How does a binder cover exposed aromatic and aliphatic side chains while also satisfying the charges and backbone groups that lie beside them? That is the problem posed by this site, a mix of strands and loops on a Streptomyces killer toxin-like beta/gamma crystallin domain-containing protein from an unclassified Amycolatopsis. All structures and binding outcomes described here are computed, not measured.

The target sequence is: MSIVIPVGVAEATDIVPCAGRDDFLNITVHPINDSSYEQCFANAGVHSVYNKWGNGGAMWLDKFWTGNNRVQWYGDGRWQPENPVDKWVLFSFPGHPGGVRIEQIRIL

The starting binder is a 120-residue nanobody: QVKLQQSGGGLVQPGGSLRLSCAASESISYGNAMGWYRQAPGNQRELVATIGFRGYPNYADSVKGRFTISRDNAKNTVYLQMNNLEPGDTAVYYCNLKKEATSSSPPEYWGQGTQVTVSS

Folding the sequences together gives this model.
């Protein structure tokens, strides 16, 4: 009996190991009043952003690196930015030291 | 305003090697993405190689194993070592810098372009 799990791609999940790679979408997020951590994504589509240590609760986006992806995030009732962030960009929020609200992230 | 000054390039026979350099007028950091693009006549500008905020290089499939991108932050310079050149590599090569973005249009800078011609 064999089970084949693709290496380097989490095809049944939204999240992949970052593994120090720059070609994945890499988001830095935190739950309210908790430490920031990184999550990485490799596949096109809409991915839910939730606290990996628990259920529910608002998540906050501190910054993201697009890698080989064009990216938008959903927060505060809208997809933003209107024109997606291009590949190979580090995006940050200097006007929002605590980050911005995030519920989903999209790879186009 | 960042200026990118390119050097290198020229005419080389198939199988030859060239090294391109791109010096930035400001300090480059891991928060800034740098890369090389190329454009042949009649074609769109295409990505050749990038080196991003963690220093991990990424390459177009057509150049993997032949080209190497590297970055020297102390000299504010990115390099492209091009080995085993083929006629299909003939193009104008452009250095690119993308600064950290705070809107959908990050500050982006291009070098002046360097002609590479691979011909026997």
């Amino acid at each position: 009996m064999s089970i084949v799990i693709p290496v380097g791609v989490a095809e049944a999940t939204d999240i992949v190991p970052c593994a120090g790679r720059d070609d994945f979408l890499n988001i830095t997020v935190h739950p309210i009043n908790d430490s920031s951590y990184e999550q990485c994504f490799a596949n096109a589509g809409v991915h839910s952003v939730y606290n990996k240590w628990g259920n529910g609760g608002a998540m906050w986006l501190d910054k993201f690196w697009t890698g080989n992806n064009r990216v938008q995030w959903y927060g505060d009732g809208r997809w933003q930015p209107e024109n997606p962030v291009d590949k190979w960009v580090l995006f940050s929020f200097p006007g929002h030291p605590g980050g911005v609200r995030i519920e989903q992230i999209r790879i186009l | 305003q960042v200026k990118l000054q390119q050097s290198g390039g020229g005419l080389v026979q198939p199988g030859g090697s060239l090294r391109l350099s791109c010096a930035a007028s400001e300090s480059i950091s891991y928060g800034n993405a740098m890369g090389w693009y190329r454009q042949a006549p009649g074609n769109q500008r295409e990505l050749v190689a990038t080196i991003g905020f963690r220093g991990y290089p990424n390459y177009a499939d057509s150049v993997k194993g032949r080209f190497t991108i590297s970055r020297d932050n102390a000299k504010n310079t990115v390099y492209l070592q091009m080995n085993n050149l083929e006629p299909g590599d003939t193009a104008v090569y452009y250095c690119n810098l993308k600064k950290e973005a705070t809107s959908s249009s990050p500050p982006e800078y291009w070098g002046q372009g360097t002609q590479v011609t691979v011909s026997s």

Numbering runs sequentially along each chain, with no antibody scheme applied. At the start, the binder's CDR2 loop lies against target Gly20 to Asp22 and, with binder Ala33 and Leu47, covers target Trp65 and Trp88. CDR3 runs along the target from Pro81 to Pro94. Each variant is made from, and compared with, the best design so far, called the parent sequence.

What does p.Ser103Asn do in CDR3? The modelled interaction stays about the same. Serine only grazes target Phe91, and so does asparagine, which suggests that the longer polar side chain finds nothing new to hold. The parent sequence is kept.

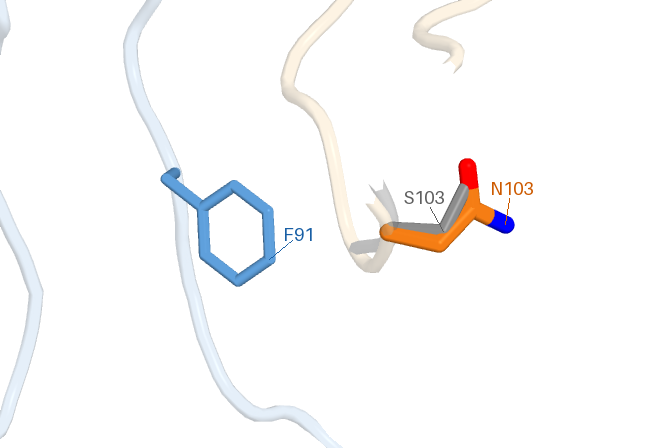
The p.Ser103Asn swap is shown beside target Phe91, with the old side chain gray, the new one orange and target residues blue. The close-ups each come from a single predicted structure, whose polar contacts are dashed; the text follows the consensus of the predictions, so the two can differ.

How does p.Pro106Ala, further along CDR3, fare? It leaves the modelled interaction essentially unchanged. Alanine rests against target Val89 as proline does, so this small nonpolar contact does not seem to require the rigid proline ring. The swap is not carried forward.

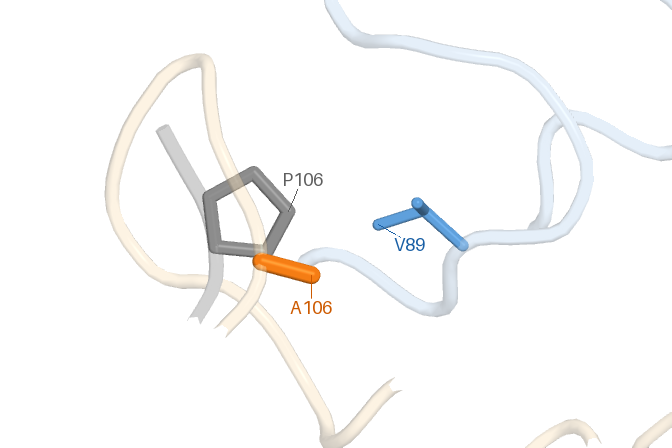
The p.Pro106Ala swap is shown with target Val89.

What follows from p.Glu100Ser/p.Ser104Val, both in CDR3? The modelled interaction gets much weaker. In the parent sequence, Glu100 lies against target Leu90 and Ser92 and hydrogen-bonds to that serine, while binder Ser104 touches target Pro81 and Asn83. The variant cannot be placed reliably on the target and is dropped. Serine may be too short to replace glutamate, but the branched valine could also be responsible.

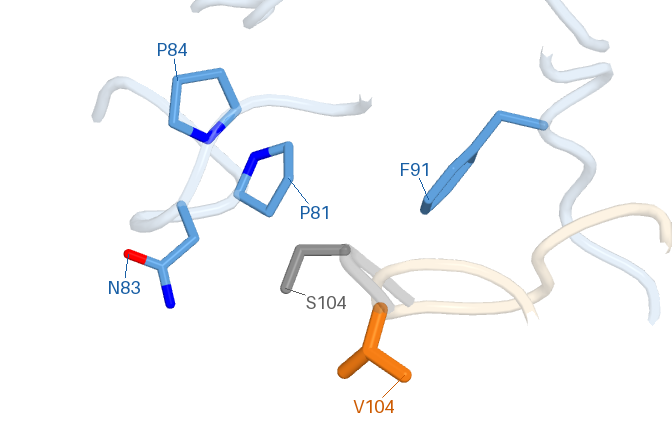
The p.Ser104Val swap is shown with target Pro81, Asn83, Pro84 and Phe91.

What is the effect of p.Tyr56Met/p.Asn58Asp in CDR2? There is little change in the modelled interaction. Methionine keeps the backbone hydrogen bond to target Asp22 but loses tyrosine's contact with target Arg21. Aspartate, like asparagine, touches target Trp88, though it brings a negative charge close to target Asp23. Binder Phe53 gains a backbone hydrogen bond to target Asp22, so gains and losses may cancel. Neither swap is kept.

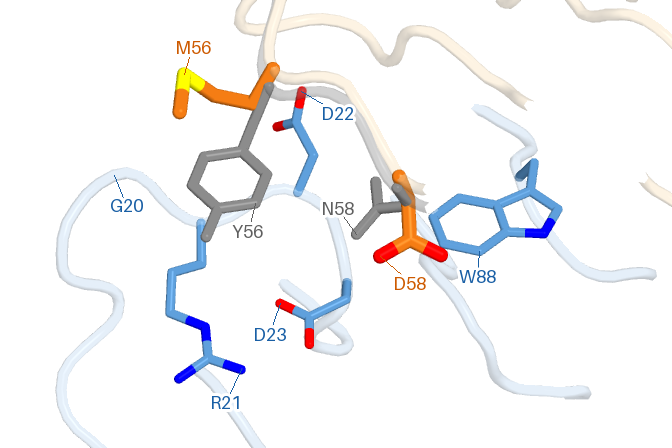
The p.Tyr56Met/p.Asn58Asp swaps appear with target Arg21, Asp22, Asp23 and Trp88.

What happens with p.Glu100Asp/p.Ser103Pro? This pair makes the modelled interaction far weaker and is discarded. No dependable binding arrangement emerges. Aspartate keeps the charge but is one methylene shorter, and may fail to reach target Ser92. Proline replaces a serine that hardly meets target Phe91, yet it restricts the backbone and could reshape CDR3.

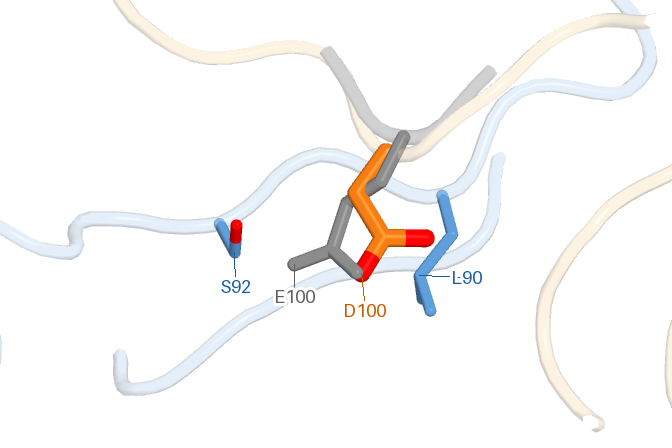
The p.Glu100Asp swap is shown with target Leu90 and Ser92.

How does the design respond to p.Arg54Leu/p.Ala101Leu, in CDR2 and CDR3? The modelled interaction weakens sharply. In the parent sequence, Arg54 touches target Gly20 and Asp22 and forms a salt bridge with target Glu38. Binder Ala101 pairs backbone to backbone with target Leu90 and Ser92 and sits against target Phe91. Leucine cannot form the salt bridge and might crowd the backbone pairing, but the variant's placement is too uncertain to tell. It is set aside.

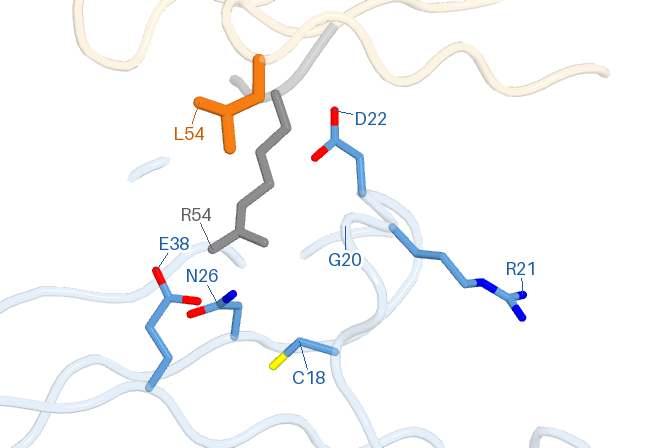
The p.Arg54Leu swap, with the variant laid onto the earlier design's pose, appears near target Gly20, Asp22, Asn26 and Glu38.

What comes of p.Tyr56His/p.Ser104His? The modelled interaction holds roughly level. His56 retains the backbone hydrogen bond to target Asp22 but not the contact with target Arg21. His104 leaves target Pro81, stays against target Asn83 and pairs its backbone with that of target Asp86, to which binder Ser105 also hydrogen-bonds. Perhaps offsetting this, binder Lys98 loses its salt bridge to that aspartate and its hydrogen bond to the backbone of target Lys87. The parent sequence stands.

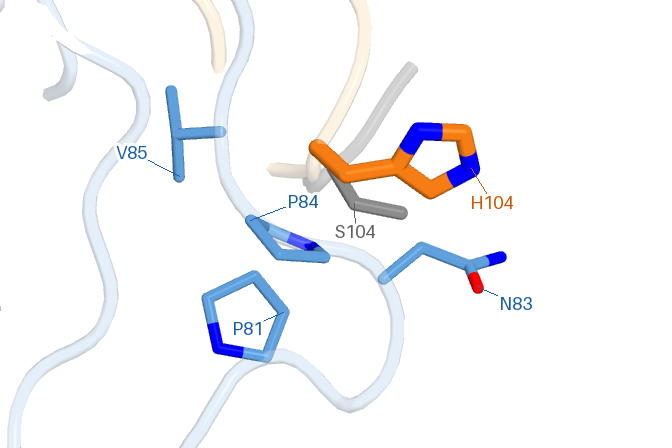
The p.Ser104His swap is shown with target Pro81, Asn83, Pro84 and Val85.

Where does p.Gly55Thr/p.Ala101Met lead? It gives a much weaker modelled interaction, with no trustworthy bound structure, and is dropped. Both original residues bond through their backbones, Gly55 to target Asp22 and Ala101 to target Leu90 and Ser92. Such bonds need a close approach, which a larger side chain at either position could obstruct.

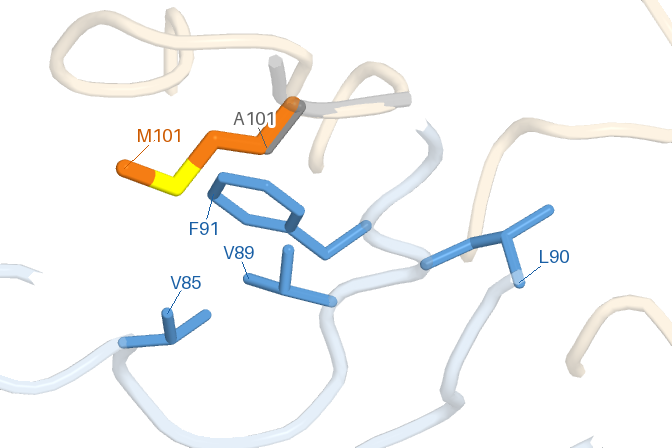
The p.Ala101Met swap appears with target Val85, Val89, Leu90 and Phe91.

What about p.Gly31Met/p.Ala101Ile, in CDR1 and CDR3? The modelled interaction becomes far weaker, and the parent sequence is retained. Gly31 only brushes target Leu90, whereas Ala101 lies directly along the target backbone. The variant has no convincing position on the target. Bulk at binder position 101 is a recurring suspect, although a second swap accompanies it each time.

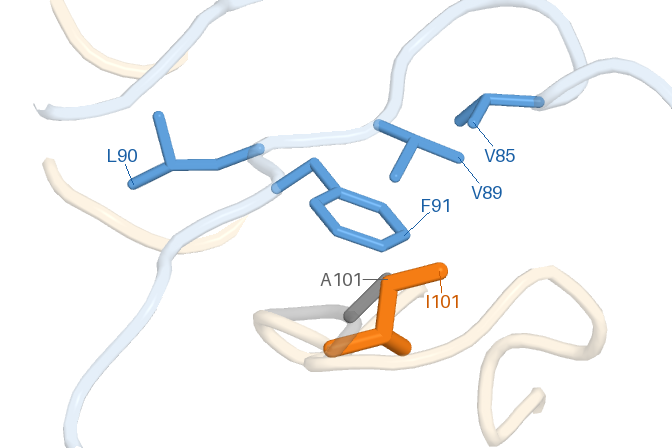
The p.Ala101Ile swap appears with target Val85, Val89, Leu90 and Phe91.

What does p.Phe53Ile/p.Tyr56His do in CDR2? The modelled interaction gets stronger, and this variant becomes the parent sequence. Phe53 touches target Trp65; isoleucine keeps that contact, adds target Leu90 and makes a backbone hydrogen bond to target Asp22. Binder Gly52 gains such a bond too, while His56 preserves tyrosine's contacts with target Arg21 and Asp22. The branched aliphatic side chain may fit the hydrophobic patch better and let the loop settle, though neither swap is tested alone.

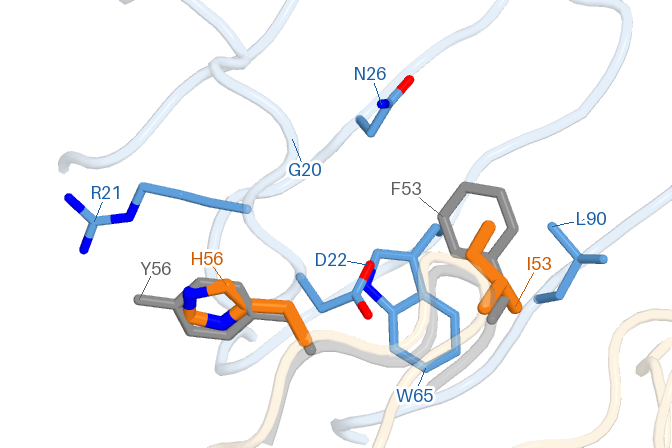
The p.Phe53Ile/p.Tyr56His swaps are shown with target Arg21, Asp22, Trp65 and Leu90.

How does p.Lys98Arg/p.Ser103Arg fare in CDR3? The strength of the modelled interaction hardly moves. In this parent sequence, Lys98 hydrogen-bonds to the backbone of target Lys87; arginine does likewise and adds a salt bridge to target Asp86. Arg103, like serine, scarcely reaches target Phe91. The added ion pair brings no evident gain, possibly because water competes for both charges, and the swaps are left behind.

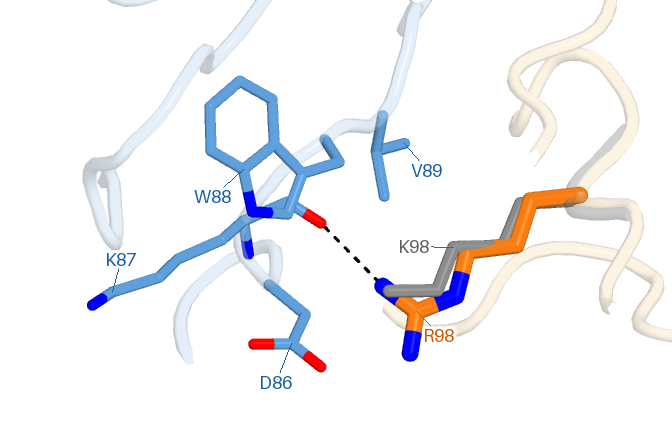
The p.Lys98Arg swap is shown with target Asp86, Lys87, Trp88 and Val89.

What is the effect of p.Ser104Gly/p.Pro106Phe? A stronger modelled interaction results, and both swaps enter the parent sequence. Glycine gives up serine's contacts with target Pro81 and Asn83 and finds no lasting replacement. Where proline touches target Val89, phenylalanine lies against target Val85 and Phe91. The ring plausibly buries more hydrophobic surface, and glycine may give the loop freedom to position it, but their contributions cannot be separated.

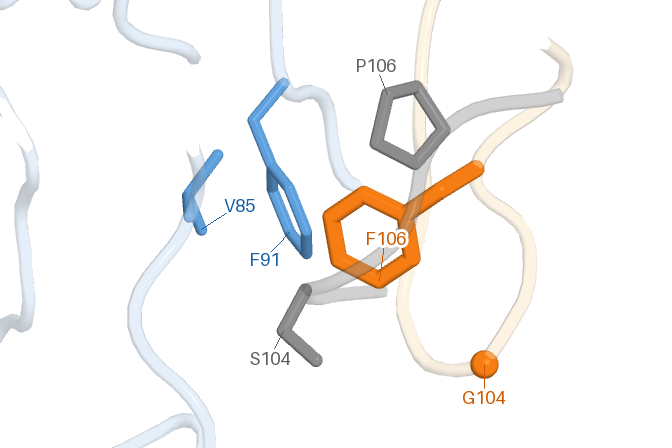
The p.Ser104Gly/p.Pro106Phe swaps, with the old binder laid onto the new pose, appear beside target Val85 and Phe91.

What happens with p.Glu100Asp/p.Ala101Ser? The modelled interaction weakens greatly, and the variant, whose bound position is unresolved, is dropped. Both swaps are chemically modest, but they fall where the binder hydrogen-bonds to target Leu90 and Ser92. A shorter acid may miss its partner, and a hydroxyl may suit target Phe91 less well than alanine's methyl does.

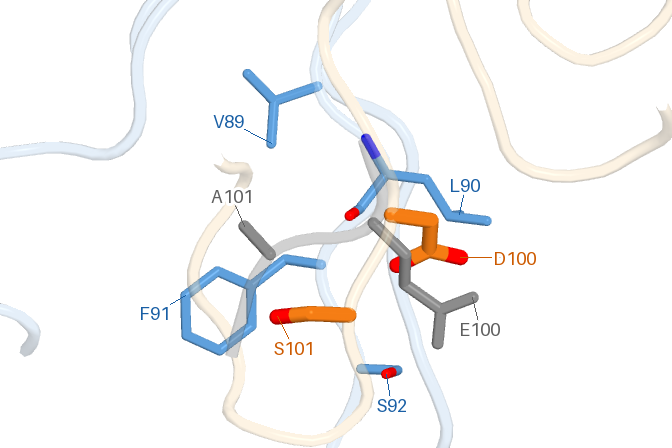
The p.Glu100Asp/p.Ala101Ser swaps, with the variant laid onto the earlier design's pose, appear with target Val89, Leu90, Phe91 and Ser92.

What follows from p.Thr50His/p.Ile53Leu in CDR2? The modelled interaction ends up much weaker, so neither swap is kept. Histidine retains threonine's contact with target Trp88 and also reaches target Trp65. Leucine stays on that Trp65 but loses target Leu90, and binder Gly52 loses its backbone hydrogen bond to target Asp22. The larger residue at 50 or the altered branching at 53 may displace the loop.

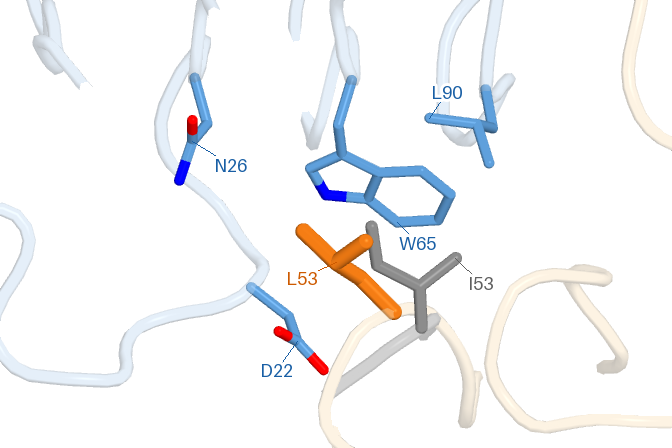
The p.Ile53Leu swap is shown with target Asp22, Asn26, Trp65 and Leu90.

What comes of p.Glu100Ile/p.Ser103Thr? These swaps leave the modelled interaction far weaker and are discarded. No reliable complex is predicted. Isoleucine could in principle lie against target Leu90, but its side chain cannot hydrogen-bond to target Ser92. That loss seems a likelier cause than the swap at binder position 103, which only skims target Phe91, though this remains an inference.

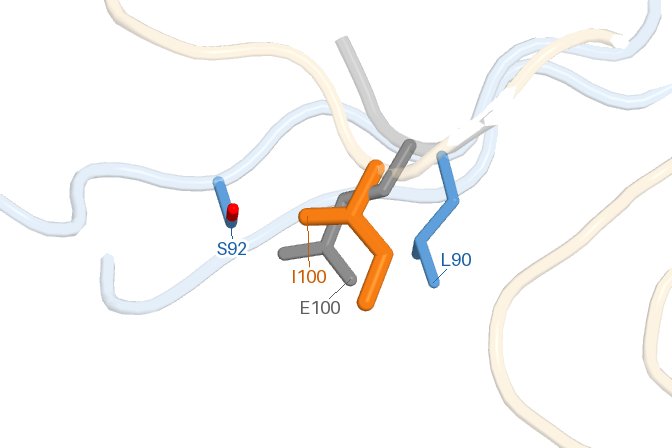
The p.Glu100Ile swap is shown with target Leu90 and Ser92.

How does the design respond to p.Lys98Ser? The modelled interaction gets much weaker, and lysine stays. Serine loses the hydrogen bond to the backbone of target Lys87 and makes only glancing contact with target Trp88 and Val89. Binder Ala33 also comes away from that tryptophan. Since arginine is tolerated here, the position appears to need a long, positively charged hydrogen-bond donor.

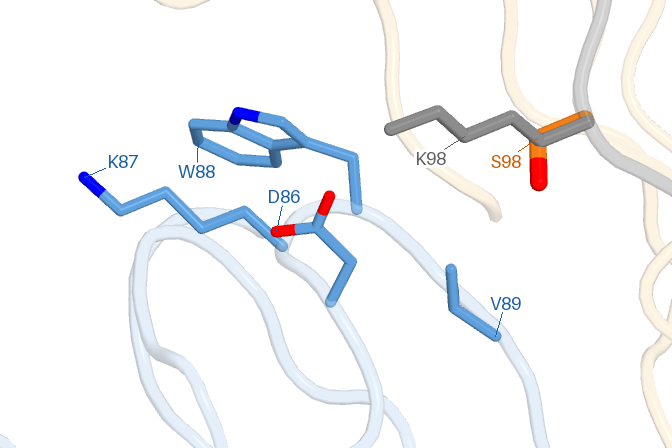
The p.Lys98Ser swap appears with target Asp86, Lys87, Trp88 and Val89.

What does p.Arg54Phe do in CDR2? It strengthens the modelled interaction and joins the parent sequence. Phenylalanine forfeits the salt bridge to target Glu38 but keeps the contacts with target Gly20 and Asp22, including the backbone hydrogen bond, and adds target Asn26 and Trp65. This swap stands alone, so the gain belongs to it. Packing a ring against the tryptophan is apparently worth more here than the ion pair.

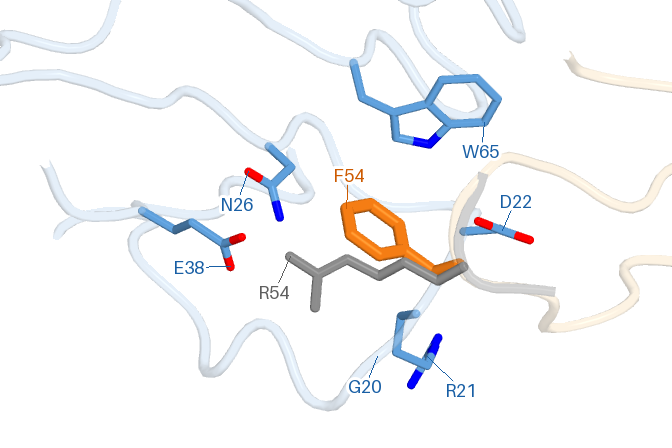
The p.Arg54Phe swap is shown with target Gly20, Asp22, Asn26, Glu38 and Trp65.

Where does p.Thr50Phe/p.His56Tyr lead? The modelled interaction gets weaker, and the parent sequence stands. Phenylalanine touches target Trp88 as threonine does, and tyrosine matches histidine's contacts with target Arg21 and Asp22. The losses lie elsewhere: binder Ala33 leaves target Trp88, and binder Lys98 loses its links to target Asp86 and Lys87, both present in this parent sequence. A large ring at position 50 may hold these neighbours away from the target.

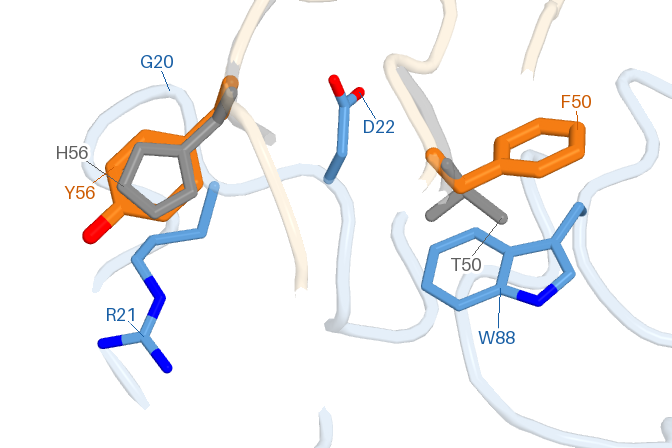
The p.Thr50Phe/p.His56Tyr swaps appear with target Gly20, Arg21, Asp22 and Trp88.

The best design overall carries p.Phe53Ile/p.Arg54Phe/p.Tyr56His/p.Ser104Gly/p.Pro106Phe. Its modelled interaction is much stronger than that of the starting nanobody, and its interface is predicted with confidence.

Its sequence is: QVKLQQSGGGLVQPGGSLRLSCAASESISYGNAMGWYRQAPGNQRELVATIGIFGHPNYADSVKGRFTISRDNAKNTVYLQMNNLEPGDTAVYYCNLKKEATSGSFPEYWGQGTQVTVSS

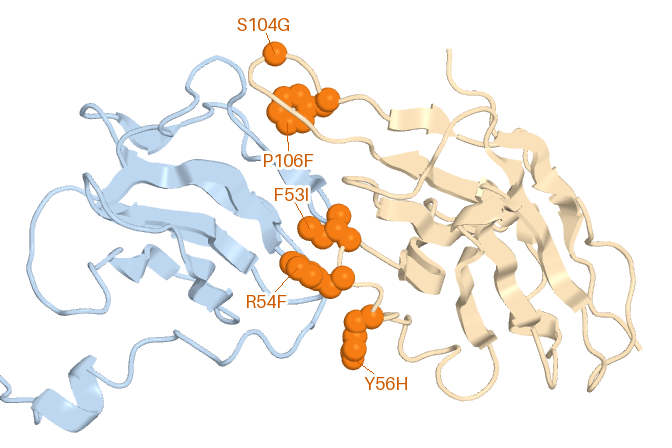
The whole final complex is shown with the target pale blue, the binder pale orange and the side chains that differ from the start as orange spheres.

Against this target, the predictions favor hydrophobic packing built around close backbone hydrogen bonds. In CDR2, binder positions 52 to 56 offer their backbone to target Asp22, with isoleucine at 53 spanning target Trp65 and Leu90 and an aromatic ring at 54 reaching target Asn26 and Trp65. Binder Ala33, Leu47, Asn58 and a compact Thr50 cover target Trp88. In CDR3, the favored pattern is a long basic side chain at 98, glutamate at 100 and alanine at 101 along target Leu90 to Ser92, and glycine at 104 together with phenylalanine at 106, whose ring meets target Val85 and Phe91.

Binder positions 56 and 103 appear more permissive. The predictions argue against cutting Lys98 back to serine and, on the evidence of paired swaps only, against replacing Glu100 or Ala101, even conservatively, or placing a bulky ring at position 50.